# Antibody substitutions against an ArsR family regulator

The target is an ArsR family transcriptional regulator from Salisediminibacterium.

Target sequence: MKQTLSILNQKESRSLLANVRDQHAGLRNAADTAAVYKALGDPVRLEILGMLVERRCCKCELVDALDGAASTITHHLSILEKAGLIASSKDGKYTLFHLHADKEKVKQWLRGWM

Starting Fv, with heavy (HC) and light (LC) chains each numbered sequentially: VH: QVQLVQSGAEVKKPGASVKVSCRASGYSFTKYEIHWVRQAPGQGLEWMGWSLALFGTTNYTQKFQGRVTLTTDTSINTAYMELSRLRPDDTAVYYCARRKGPSVSENWFGPWGQGTLVTVSS VL: QSVLTQPPSASGSPGQSVTISCTGTSNDFGDDYYVSWYQHHPGKAPKLMIYEDSKRASGVPDRFSGSKSGNTASLTVSGLQAEDEADYYCNSEISIGIWVFGGGTKLTVL

All structures and binding effects here are computed predictions, and none has been measured.

## HC S103Q + LC D32E

HC S103Q + LC D32E is predicted to be very damaging, leaving no reliable pose. HC S103, in CDR-H3, only grazes target E81 and S88. LC D32, in CDR-L1, hydrogen-bonds to the target G92 backbone but sits near the like-charged target D91. Glutamate keeps that charge and both substitutions add length, so either could be responsible.

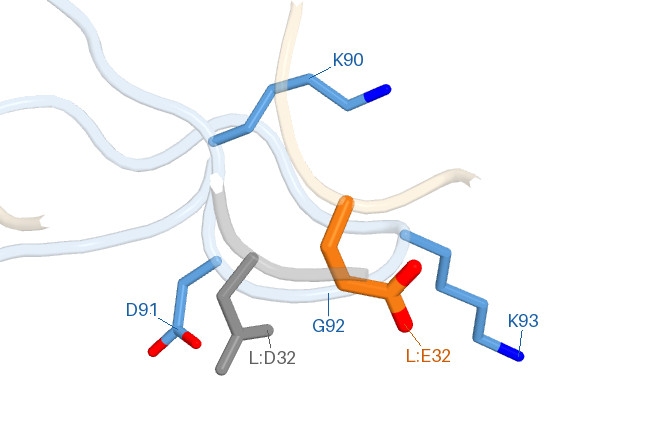
LC D32E near target K90, D91 and G92, with the old side chain gray, the new one orange and target residues blue. These views use one predicted model apiece and draw its polar contacts as dashes; the description keeps to bonds found in a majority of the models.

## HC F55W + HC P102R

With HC F55W + HC P102R, predicted affinity falls steeply. HC F55, in CDR-H2, nestles against target V36, G84, L85, A101 and W109. HC P102, in CDR-H3, touches target A87 and H100 and pairs backbones with target S88. Replacing rigid proline may loosen that pairing, but the mutant's pose is too uncertain to tell.

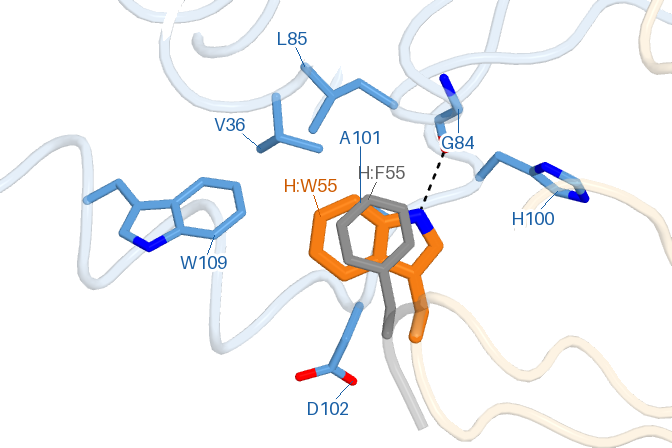
HC F55W among target V36, L85, A101 and W109.

## HC S28N + HC P102F

HC S28N + HC P102F is predicted to be severely harmful and gives no dependable pose. The substitutions alter a CDR-H1 serine that hydrogen-bonds to target D32 and again remove the proline. The site may need proline's compact ring, although neither proline replacement is tested alone.

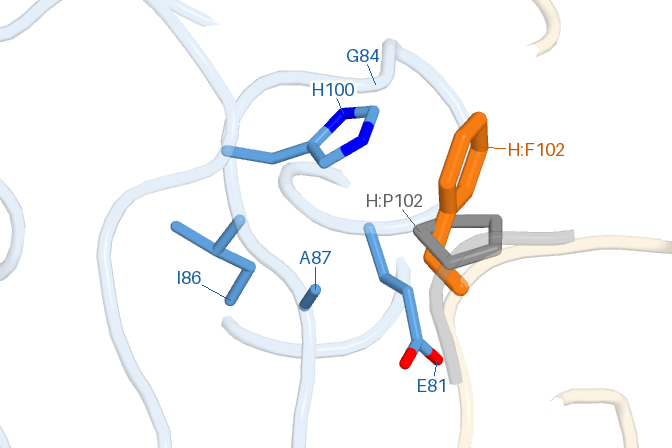
HC P102F beside target A87 and H100.

## HC L52T + HC L54I

Predicted affinity after HC L52T + HC L54I drops sharply, and the binding mode becomes unclear. In CDR-H2, HC L52 rests on target H100 and HC L54 on target V36. Both replacements branch close to the backbone, which may restrict the loop or its reach.

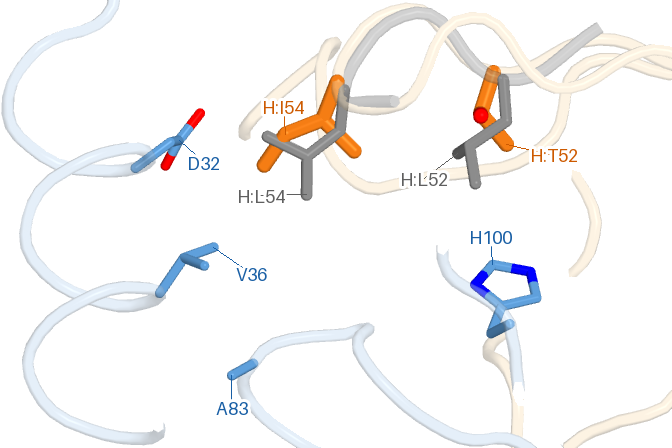
HC L52T + HC L54I near target V36 and H100.

## HC F55L + HC S103L

The mutant HC F55L + HC S103L is predicted to be highly damaging, with no convincing complex. Leucine may fill the nonpolar patch around target V36 and W109 less well than phenylalanine. It could equally be too bulky at HC 103.

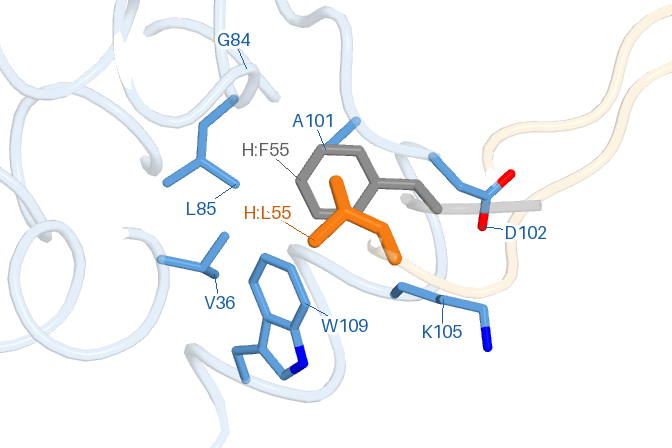
HC F55L facing target V36, L85 and W109.

## HC F55E + LC D31E

For HC F55E + LC D31E, predicted affinity falls a long way and no pose is trustworthy. Burying a carboxylate in phenylalanine's nonpolar site is probably costly. A longer side chain at LC 31, in CDR-L1, might also disturb its backbone hydrogen bonds to target K90 and G92. The starting design remains the running best.

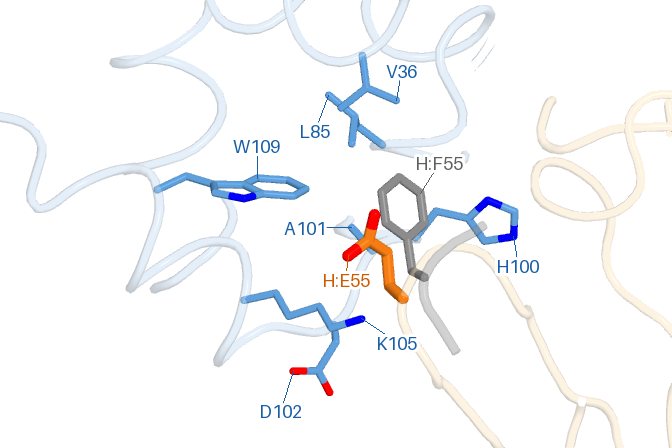
HC F55E beside target V36, L85 and W109.

## HC L52Y + HC K100Q

HC L52Y + HC K100Q is predicted to be advantageous and becomes the running best. Tyrosine keeps leucine's contact with target H100 and also reaches target G84, hydrogen-bonding to its backbone. LC E93 gains a hydrogen bond to target S89, while HC F55 and LC D31 lose some contacts.

HC 100 makes no lasting target contact as lysine or glutamine. Tyrosine thus offers the more visible explanation, but removing the charge may contribute too.

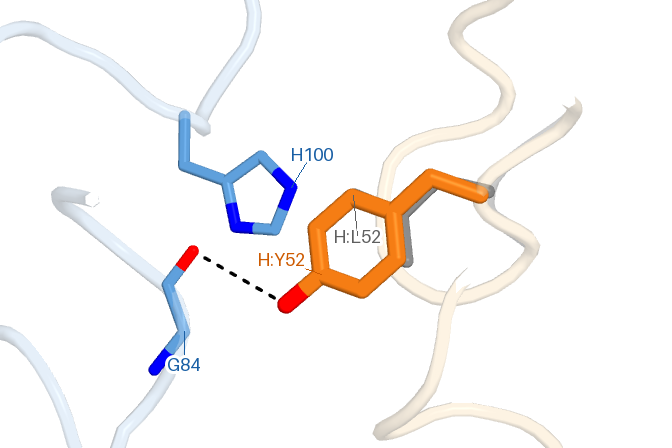
HC L52Y with target G84 and H100.

## LC D31S + LC D32G

Predicted affinity with LC D31S + LC D32G rises, and both substitutions join the running best. LC 31 trades its hydrogen bond to target K90 for backbone pairing with target D91 and G92. Glycine at LC 32 gives up the hydrogen bond to target G92 and only brushes the surface, but it removes the acid beside target D91. Relief of that repulsion plausibly outweighs the lost contacts.

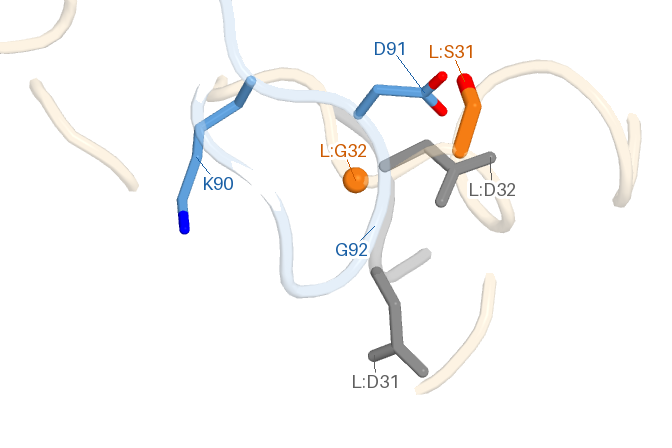
LC D31S + LC D32G beside target K90, D91 and G92.

## HC L54M

HC L54M is predicted to be tolerated, with essentially no change, and is not carried forward. Leucine's packing against target V36 gives way to glancing contacts with target D32, V36 and A83. Flexible, nonpolar methionine seems an adequate stand-in.

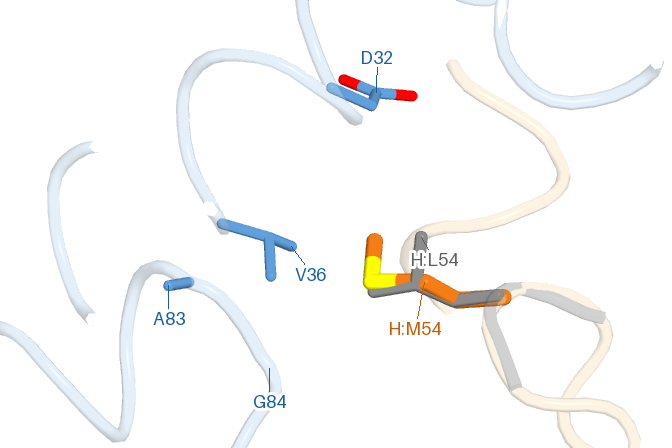
HC L54M near target D32, V36 and A83.

## HC L54V

At the same position, HC L54V is predicted to be harmful. Valine makes no persistent target contact and is probably too short to reach target V36. HC T30 also loses its packing against target N29, but that happens with methionine too, so it is unlikely to explain the difference.

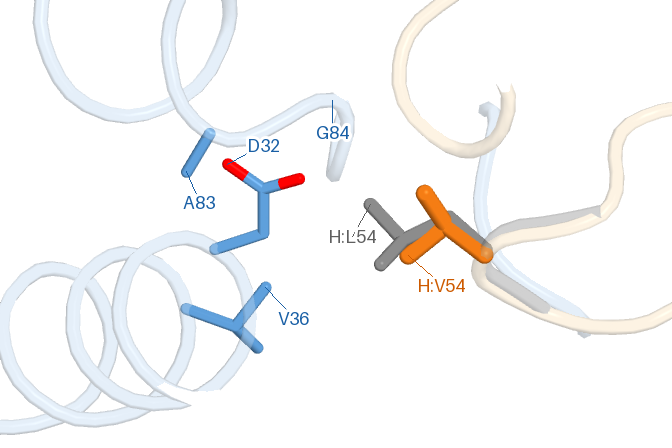
HC L54V near target D32, V36 and A83.

## HC K31Y + HC F55W

When HC K31Y + HC F55W is applied, predicted affinity falls. In CDR-H1, tyrosine swaps lysine's hydrogen bond to the target K82 backbone for one to the target D32 backbone. Tryptophan keeps the nonpolar contacts and hydrogen-bonds to the target G84 backbone, losing the bond to target K105.

Elsewhere, HC T30 and framework HC S75 lose contact with target N29 and R28, so the larger rings may displace this edge of the interface. Tryptophan can evidently be accommodated here, which casts suspicion on HC P102R in the earlier pairing, though the background differs.

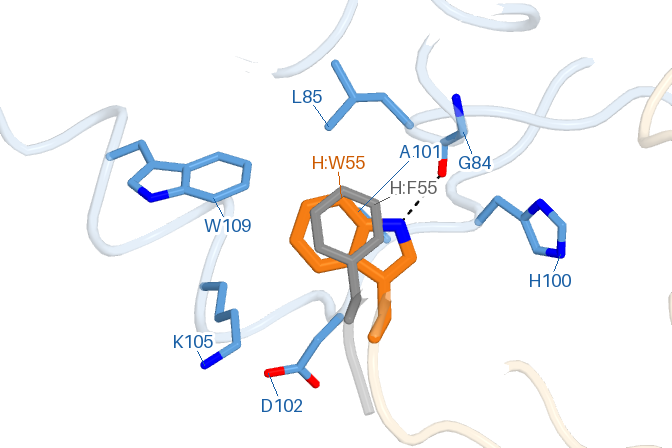
HC F55W among target G84, L85, K105 and W109.

## LC G97P

LC G97P is predicted to be helpful and enters the running best. Glycine at this CDR-L3 position has no stable target contact, and proline merely skims target R56. The gains appear elsewhere: HC W50 packs against target H100, HC T57 leaves target D102 and hydrogen-bonds to the target H100 backbone, and LC Y33 hydrogen-bonds to target D91. Proline may stiffen the loop in a shape that seats both chains better.

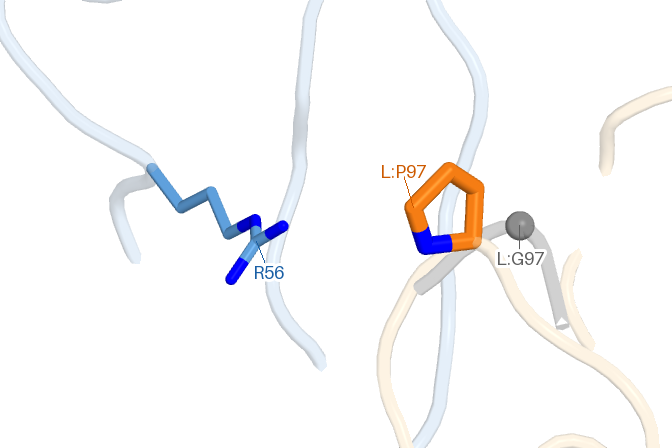
LC G97P next to target R56.

## HC T30S + LC I96K

HC T30S + LC I96K is predicted to be strongly damaging. Serine keeps the hydrogen bond to target D32 but, lacking threonine's methyl group, loses the packing against target N29. In CDR-L3, LC I96 lies against target R56, S89, L96 and H98. Lysine loses target L96 and H98, along with a backbone hydrogen bond to target R56, and brings positive charge near that arginine.

HC V104 also stops pairing backbones with target S88, and LC Y33 loses its bond to target D91. Repulsion and poorer packing at LC 96 are a likely cause, though not an isolated one.

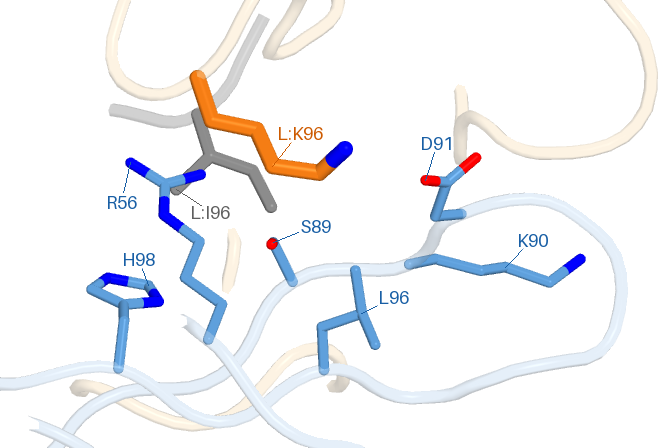
LC I96K among target R56, S89, L96 and H98.

## HC T30H + HC Y52E

Under HC T30H + HC Y52E, predicted affinity plunges and the pose cannot be trusted. Histidine may be too large for threonine's place beside target N29 and D32. Glutamate has neither tyrosine's ring to cover target H100 nor its hydroxyl to bond with the target G84 backbone.

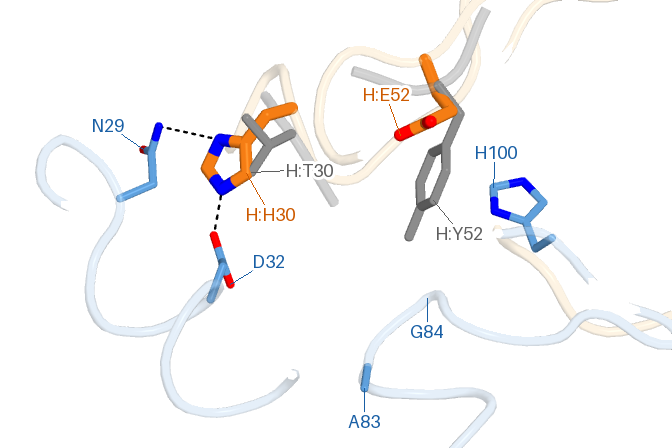
HC T30H + HC Y52E near target N29, D32, G84 and H100.

## HC R99G + HC V104T

The CDR-H3 mutant HC R99G + HC V104T is predicted to be very harmful, yielding no credible pose. HC R99 hardly meets target S88, whereas HC V104 pairs backbones with it and packs against target S88, S89, K90 and T95. Threonine makes that contact more polar, and glycine may slacken the loop. Their effects cannot be separated.

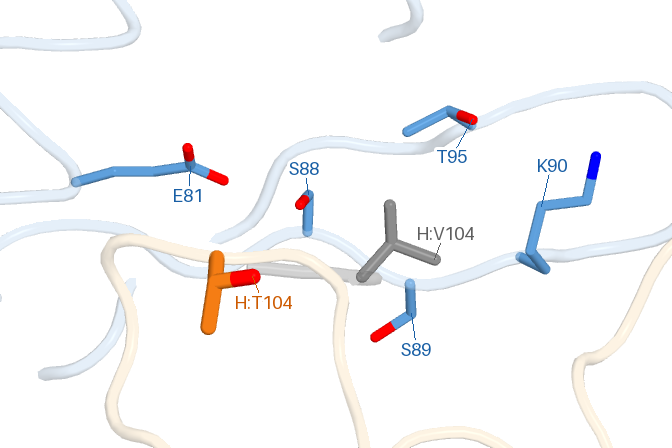
HC V104T, laid onto the earlier design's pose, with target S88, S89, K90 and T95.

## What this target favors

The overall best carries HC L52Y + HC K100Q + LC D31S + LC D32G + LC G97P. Its interface is confidently modelled, and its predicted affinity is far above the starting design's.

Final sequence: VH: QVQLVQSGAEVKKPGASVKVSCRASGYSFTKYEIHWVRQAPGQGLEWMGWSYALFGTTNYTQKFQGRVTLTTDTSINTAYMELSRLRPDDTAVYYCARRQGPSVSENWFGPWGQGTLVTVSS VL: QSVLTQPPSASGSPGQSVTISCTGTSNDFGSGYYVSWYQHHPGKAPKLMIYEDSKRASGVPDRFSGSKSGNTASLTVSGLQAEDEADYYCNSEISIPIWVFGGGTKLTVL

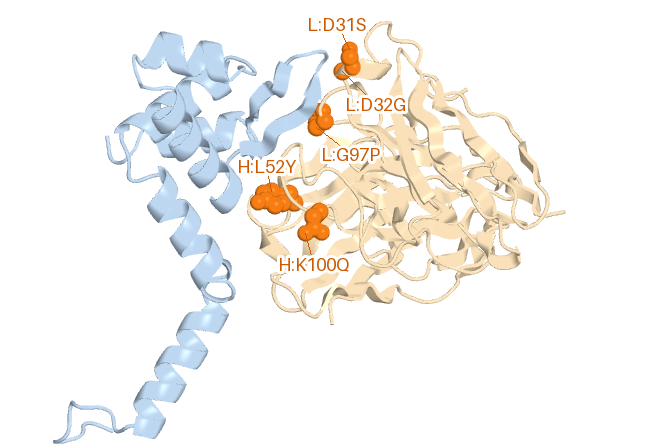
The final complex, with the target pale blue, the binder pale orange and side chains that differ from the start as orange spheres.

The predictions favor phenylalanine at HC 55 against target V36, L85, A101 and W109, and leucine or methionine at HC 54. Around target H100 they favor tyrosine at HC 52, supported by HC E33, W50 and T57. Small hydroxyl side chains at HC 28 and 30 engage target D32, while HC P102 and V104 hold the strand at target S88.

On the light chain, the predictions favor small, uncharged residues at LC 31 and 32 near target D91, and isoleucine at LC 96 with proline beside it.

They argue against acid near target D91, positive charge near target R56, charge at HC 52 or 55, a short branched side chain at HC 54, and disturbing HC 102 to 104. Most of these preferences rest on paired substitutions, so only those at HC 54 and LC 97 are tested individually.